# Interface mutations in a minibinder against a bacterial Hsp90 ATPase activator homologue

The target is a bacterial Activator of Hsp90 ATPase homologue 1/2-like C-terminal domain-containing protein.

Target sequence (possibly a single domain): MKSEIKISGDRLQITRVFHAPRALVFGWWTQAEKLRQWSGCKQATACEIVMDFRVGGGFTQKMQIAVNGGTCEFSFSGTYQEIVDPERIVYRADFGNVATRVTVEFFEEGQHTKVVLTHEGFPDESFCKNVSQGTSESLDKLDVLMAGQAMVSPL

Starting binder sequence: GRSVVARTSPGITLRISKSATADELVIEFLDEDGDPDDAFTTLRMPRADPDDPDRPRTDEEIVDDMLEALAIVPGIDDDAELREALREVLRQ

Structure prediction before any mutation:
């Protein structure tokens, strides 16, 4: 696990290498039942996802976050703008009236996949840093899941 | 129950009430127009302490815990006006 994080103005970039083929890694972004398993910060206790994975399709993600003995509900929604399987996904992610854009790029590096996630349009650096932490924690969960998947995949 | 409205800095309004169905404080996050905020929608703080469910939190403990929990939401400051709004709801 090693996320490299860069924050510059209204833009966040996270780079991470997964020990899996690109088509497999890409596939973890394409179905609600897969996303539900890894999307969300460490404190997330429930995750509901509805999605139509196609250009022009929408998604909604709702999370319950445990905080200080209580529960906070956090959600966001958006629209897929580009899908180039298995290389790139671009979507709009709306946080209330704040419209952001996420670009996820998948590069082959031998038997591994380098993912470069760029998230831009944040109104301030504090929100950007919080999203960066939650995204990095989500990718940690994905890394564990794919390690378990590789063990059961015979060929 | 009766709600209390607290305005925070830039365009977020908190509507604070007691839950009708559980012993808990509820904060609803509203935008400038009074519509639900799509990013943060609710924060629920039960009087029961999850670490010690046989000893419910006191009013001051809930106020402190709620303010600490609100720190995850950008633009909400711990101030006397917000604390009094929470206490007003608890007195109902």
């Amino acid at each position: 696990m090693k996320s490299e994080i860069k924050i510059s103005g209204d833009r966040l970039q996270i780079t991470r290498v997964f020990h899996a083929p690109r088509a497999l890694v890409f596939g973890w972004w394409t179905q609600a039942e897969k996303l539900r398993q890894w999307s969300g910060c460490k404190q997330a206790t429930a995750c509901e996802i509805v999605m139509d994975f196609r250009v022009g399709g929408g998604f909604t993600q709702k999370m319950q976050i445990a905080v200080n003995g209580g529960t906070c509900e956090f959600s966001f929604s958006g629209t897929y703008q580009e899908i180039v399987d298995p290389e790139r996904i671009v979507y709009r992610a709306d946080f209330g009236n704040v419209a952001t854009r996420v670009t996820v790029e998948f590069f082959e590096e031998g038997q591994h996949t380098k993912v470069v996630l760029t998230h831009e349009g944040f109104p301030d650096e504090s929100f950007c840093k919080n999203v960066s932490q939650g995204t990095s924690e989500s990718l940690d969960k994905l890394d564990v899941l794919m390690a378990g998947q590789a063990m059961v995949s015979p060929l | 129950g009766r709600s209390v409205v607290a305005r925070t800095s830039p365009g977020i309004t908190l509507r604070i009430s007691k839950s009708a169905t559980a012993d808990e404080l509820v904060i609803e996050f509203l935008d400038e127009d009074g519509d639900p905020d799509d990013a943060f929608t609710t924060l629920r703080m039960p009087r029961a302490d999850p670490d010690d469910p046989d000893r419910p939190r006191t009013d001051e403990e809930i106020v402190d815990d709620m303010l600490e929990a609100l720190a995850i939401v950008p633009g909400i400051d711990d101030d006397a006006e917000l604390r009094e709004a929470l206490r007003e709801v608890l007195r109902q």

All structures and changes in binding described here are computational predictions, and none has been checked by measurement.

## Strand 4, helix 1 and the adjoining loop

The first mutant combines Leu43→Val in binder strand 4 with Ala69→Leu in helix 1, where the original side chains touch target Cys72 and Val67, respectively. The predicted effect is positive, and this mutant becomes the parent, the design on which further mutations are made. The binder shifts, with Val43 still against target Cys72 and Leu69 reaching target Gly70 as well as Val67. A smaller strand residue and a larger helix residue may together fit this stretch more closely.

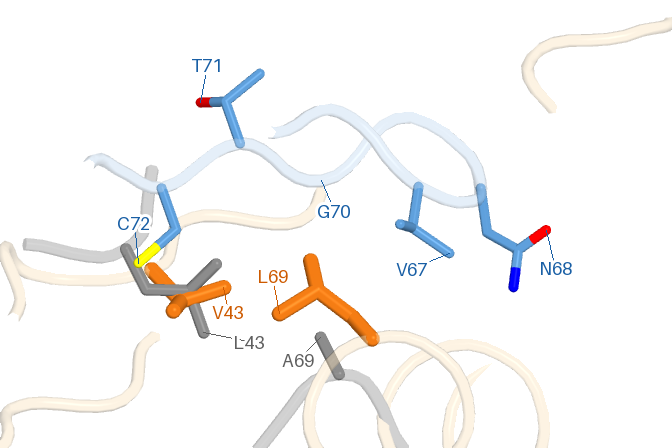
Ala69→Leu and Leu43→Val near target Val67, Gly70 and Cys72, with old side chains in gray, new ones in orange and target residues in blue. In every panel, a dashed line is a polar contact in that particular model; only those that persist from model to model count as bonds in the text.

Val43→Leu restores the original residue against target Cys72, while Gly75→Glu replaces a loop glycine whose backbone hydrogen-bonds to target Asn130. The pair has a negative predicted effect, so the parent stays. Leu43 still meets Cys72, but Glu75 loses the hydrogen bond and only grazes target Phe127. Glycine may permit a backbone shape that glutamate disfavors, although the reversion could also contribute.

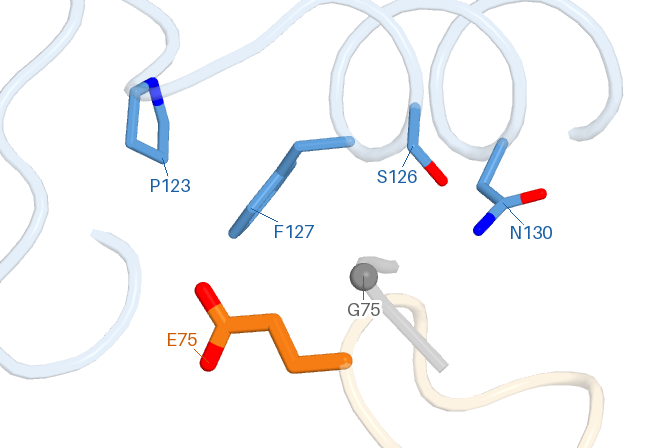
Gly75→Glu beside target Ser126, Phe127 and Asn130.

Met45→Leu alters a strand residue lying against target Asn68 and Gly70, and Glu68→Ala alters a helix residue that touches target Val67 and hydrogen-bonds to Asn68. The predicted effect is strongly negative, and neither is kept. Both new side chains make only marginal contact, and the backbone of binder Asp65 also loses its bond to target Asn68. The shorter residues probably cannot hold this target loop as closely.

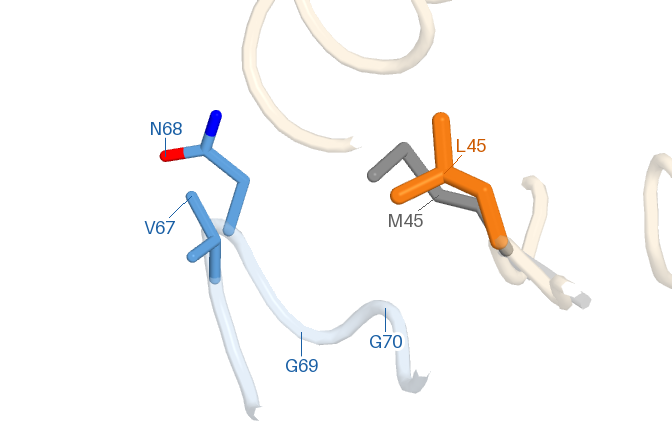
Met45→Leu beside target Val67, Asn68, Gly69 and Gly70.

## The binder's loops and strand edge

Pro10→Gly and Pro74→Ile replace loop prolines, the former touching target Pro123 and the latter target Phe127, Asn130 and Val131. Their predicted effect is roughly neutral, leaving the parent in place. Gly10 makes a backbone hydrogen bond to target Asp124, whereas Ile74 just brushes Asn130. The new bond and fresh packing elsewhere, including binder Val73 against target Ile65, may offset the lost contacts.

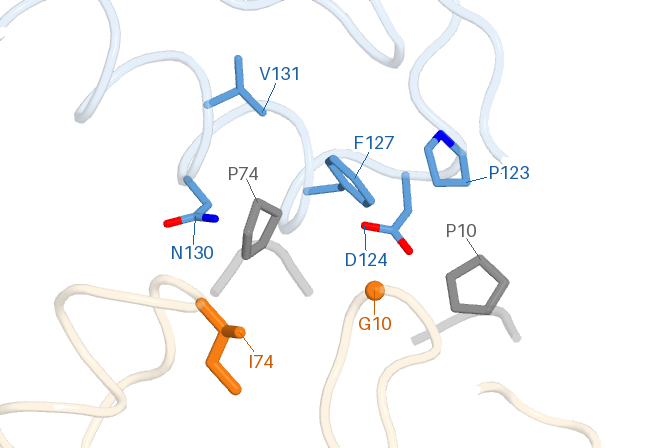
Pro74→Ile and Pro10→Gly with target Pro123, Asp124, Phe127, Asn130 and Val131.

Arg44→Lys changes a strand residue whose backbone pairs with that of target Thr71, and Arg57→Ser changes a loop residue bonded to the backbone of target Asn68. Here the predicted effect is negative, and the mutant is dropped. Lys44 preserves the pairing, but Ser57 has no lasting contact, and binder Pro50 leaves target Asn68 and Gly69. Serine is probably too short to reach the loop.

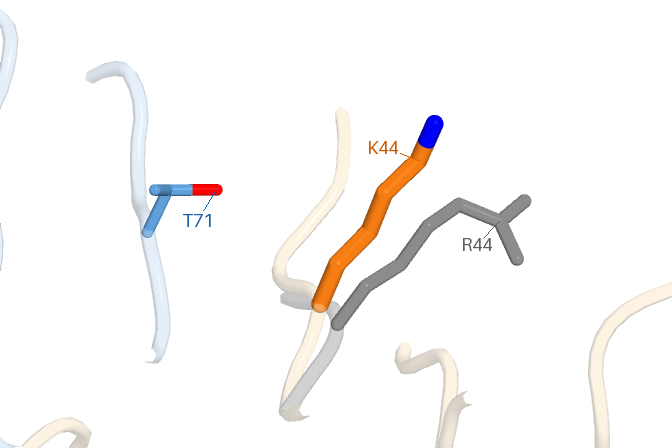
Arg44→Lys opposite target Thr71.

Arg57→Lys replaces the same partner of target Asn68, together with Ala71→Val at a helix position whose backbone bonds to target Asn130. The predicted effect is about neutral, and the parent is retained. Both hydrogen bonds survive, which suggests that another long donor can stand in for arginine and that the backbone contact at binder position 71 tolerates a larger side chain.

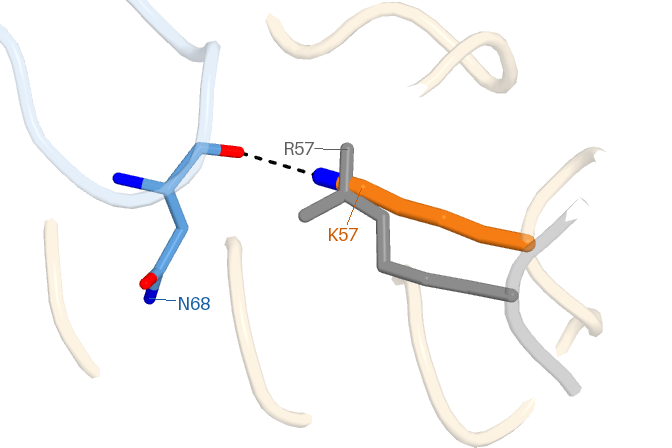
Arg57→Lys beside target Asn68.

Pro10→Arg and Pro46→Arg replace a loop proline resting on target Pro123 and a strand proline skimming target Gly69. This mutant has a negative predicted effect and is set aside. Arg10 forms a salt bridge with target Asp124 and a hydrogen bond to Ser126, while Arg46 remains peripheral. These contacts do not explain the result, though losing proline's rigidity may carry a cost.

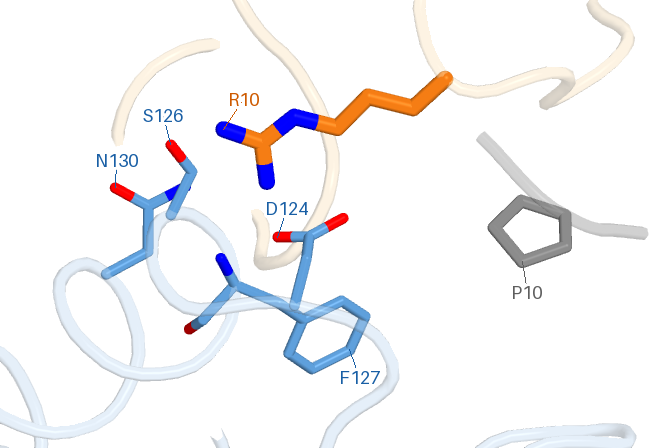
Pro10→Arg near target Asp124 and Ser126, with the parent binder overlaid on the mutant's pose.

Thr41→Ser trims a loop residue that lies against target Glu73 and bonds to its backbone, while Asp79→Pro changes a helix 2 residue with no stable target contact. The predicted effect is positive, making this the new parent. Ser41 keeps the same interactions, Pro79 stays off the interface, and binder Asp77 gains packing against target Ser126. The contacts change too little to give a clear explanation, so the benefit may lie in local backbone shape.

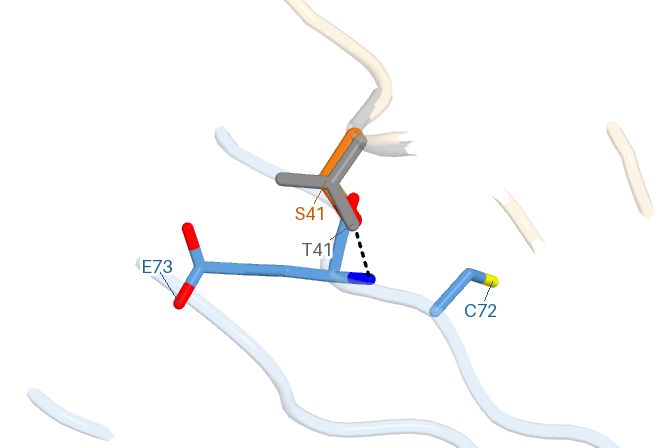
Thr41→Ser beside target Cys72 and Glu73.

## The target's aromatic patch and Asn68 loop

Val43→Ile enlarges the residue against target Cys72, and Pro74→Tyr replaces a proline now nestled among target Phe74, Phe127, Asn130 and Val131. With a negative predicted effect, the mutant does not replace the parent. Ile43 still touches Cys72, but Tyr74 leaves the aromatic patch for that same cysteine, and binder Asp38 and Ala39 lose their backbone bonds to target Ser75. The ring may be too bulky for the proline's site.

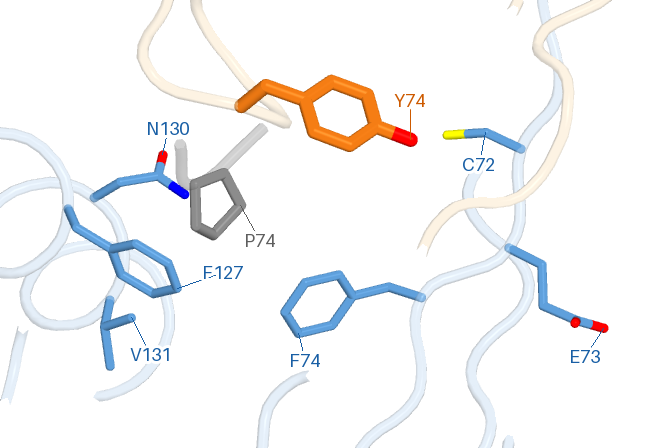
Pro74→Tyr with target Cys72, Phe74, Phe127, Asn130 and Val131.

Leu69→Lys changes the helix residue against target Val67 and Gly70, and Pro74→Lys changes the proline on the aromatic patch. The predicted effect is strongly negative, and both are discarded. No reliable bound arrangement emerges, so new contacts cannot be assigned. A likely cause is the cost of burying charged groups against largely nonpolar surfaces.

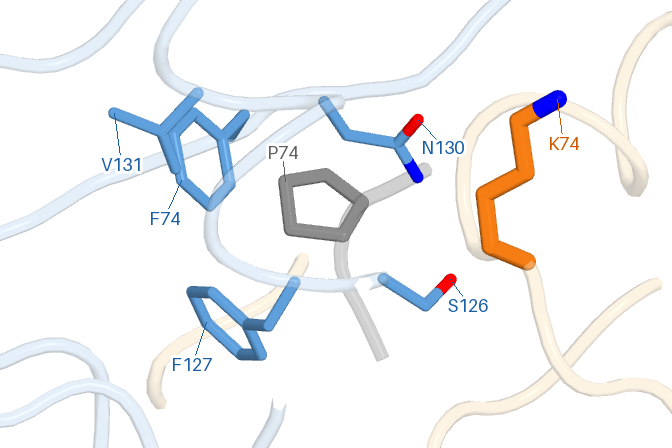
Pro74→Lys overlaid on the parent's pose, near target Phe74, Phe127, Asn130 and Val131.

Pro50→Glu replaces a loop residue resting on target Asn68 and Gly69, while Glu68→Ser shortens a helix side chain that hydrogen-bonds to Asn68. Together they have a large negative predicted effect, and the parent stands. Glu50 makes no persistent contact, Ser68 hardly reaches the target, and binder Asp65 loses its backbone bond to Asn68. This resembles the mutant containing Glu68→Ala and suggests that glutamate's reach matters, although neither mutant isolates it.

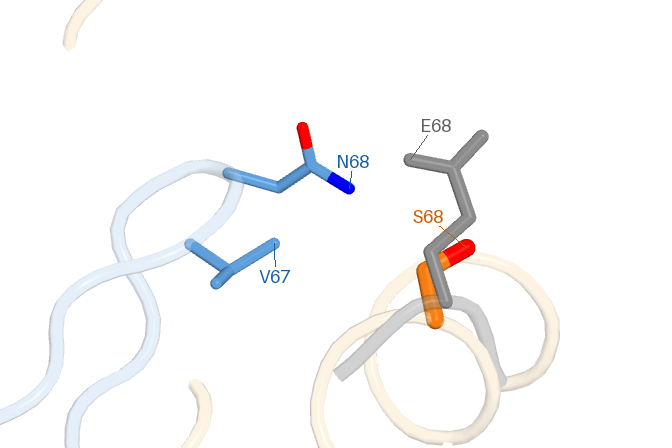
Glu68→Ser beside target Val67 and Asn68.

Phe40→Tyr adds a hydroxyl to a loop residue touching target Cys72 and Phe74, and Asp65→Leu replaces a helix residue that meets target Asn68 through packing and a backbone hydrogen bond. The predicted effect is strongly negative, so the parent is unchanged. Tyr40 retains only target Phe74. Leu65 still touches Asn68 but no longer bonds to it, and binder Met45 and Glu68 lose their hold on it too. Disruption around this asparagine plausibly accounts for much of the decline.

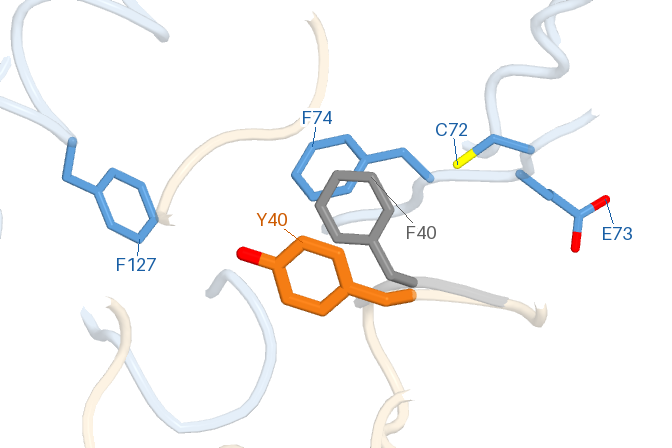
Phe40→Tyr with target Cys72, Glu73, Phe74 and Phe127.

## Around target Cys72, Phe74 and Phe95

Ala39→Ile enlarges a loop residue that touches target Phe95 and pairs with the Ser75 backbone. It comes with Asp77→Glu, at a loop residue that bonds to target Ser126 and lies near the like-charged Asp124. The predicted effect is negative, and neither mutation is carried forward. Ile39 keeps its contacts and adds target Phe74 and Gly96, while Glu77 touches Ser126 without the hydrogen bond. That loss may outweigh the extra packing.

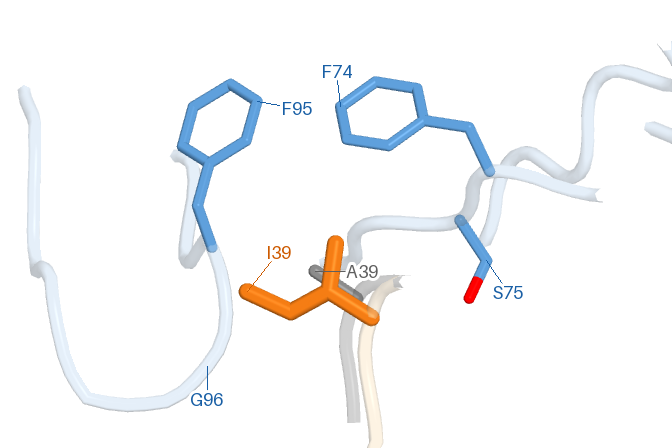
Ala39→Ile with target Phe74, Ser75, Phe95 and Gly96.

Phe40→Tyr, at the ring touching target Cys72 and Phe74, is now paired with Val73→Leu, at a loop residue whose backbone bonds to target Asn130. This combination has a positive predicted effect and becomes the parent. Tyr40 again keeps only target Phe74, while Leu73 trades the Asn130 bond for contact with Cys72. Leucine may cover the surface that the ring vacates. Tyrosine's presence here also points to Asp65→Leu as the likelier liability in the earlier pairing.

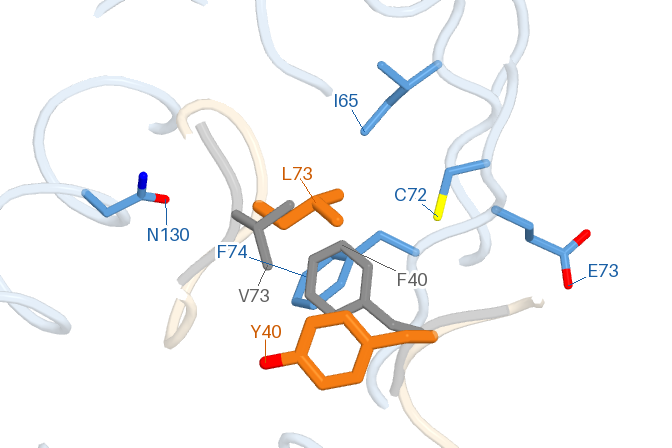
Phe40→Tyr and Val73→Leu with target Ile65, Cys72, Phe74 and Asn130.

Leu69→Ala reverts the helix residue against target Val67 and Gly70, and Pro74→Leu replaces the proline among target Phe74, Phe127, Asn130 and Val131. The predicted effect is negative, and the parent is kept. Ala69 makes only glancing contact, Leu74 lies against target Phe95 and Phe127, and the binder shifts, losing its backbone bonds to target Ser75. Less bulk on the helix and more in the loop may tip the binder out of alignment.

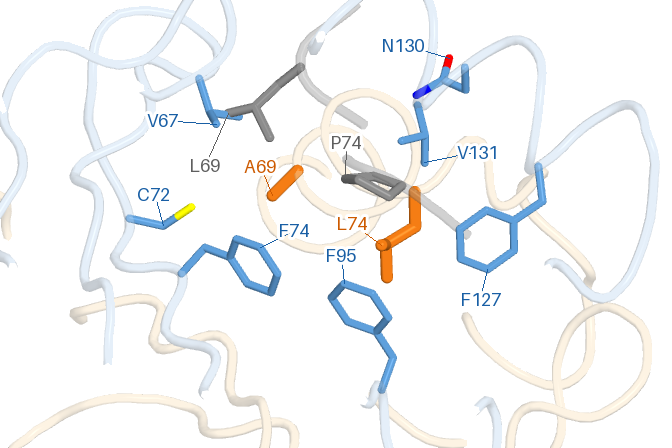
Pro74→Leu and Leu69→Ala with target Val67, Cys72, Phe95 and Phe127.

## The whole interface

The best design carries Phe40→Tyr, Thr41→Ser, Leu43→Val, Ala69→Leu, Val73→Leu and Asp79→Pro. Relative to the starting binder, their combined predicted effect is strongly positive, and the interface is modelled with confidence.

Final binder sequence: GRSVVARTSPGITLRISKSATADELVIEFLDEDGDPDDAYSTVRMPRADPDDPDRPRTDEEIVDDMLELLAILPGIDDPAELREALREVLRQ

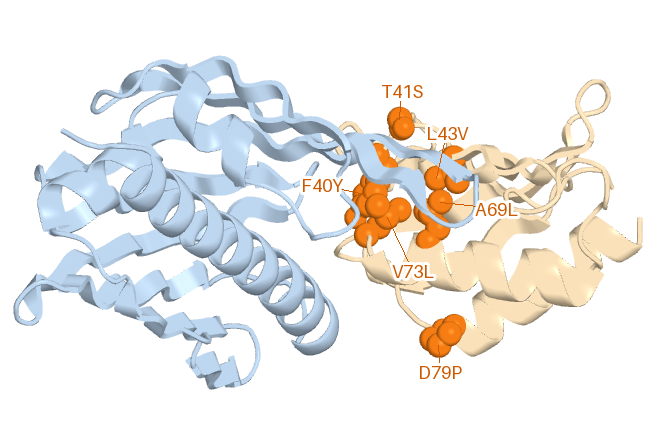
The final complex, with the target in pale blue, the binder in pale orange and side chains that differ from the start as orange spheres.

The predictions favor a binder whose backbone at positions 39, 41 and 44 pairs with target Ser75, Glu73 and Thr71, with small side chains at 39 and 41. They also favor surrounding target Asn68 with binder Met45, Pro50, Asp65, Glu68 and a long hydrogen-bond donor, arginine or lysine, at 57.

The target's nonpolar surface is best matched by an aromatic ring at binder position 40 against target Phe74, binder Val43 and Leu73 against target Cys72, and binder Leu69 against target Val67 and Gly70. Along the target helix, the preferred binder residues are a compact Pro74, a flexible Gly75 and an Asp77 that bonds to target Ser126.

The predictions disfavor shortening the side chains that reach target Asn68, placing leucine at binder position 65, and putting charge at 69 and 74. Mutants with tyrosine or leucine at binder position 74 also fare worse, although one with isoleucine is about neutral. Because all mutations come in pairs, each preference at a single position remains an inference.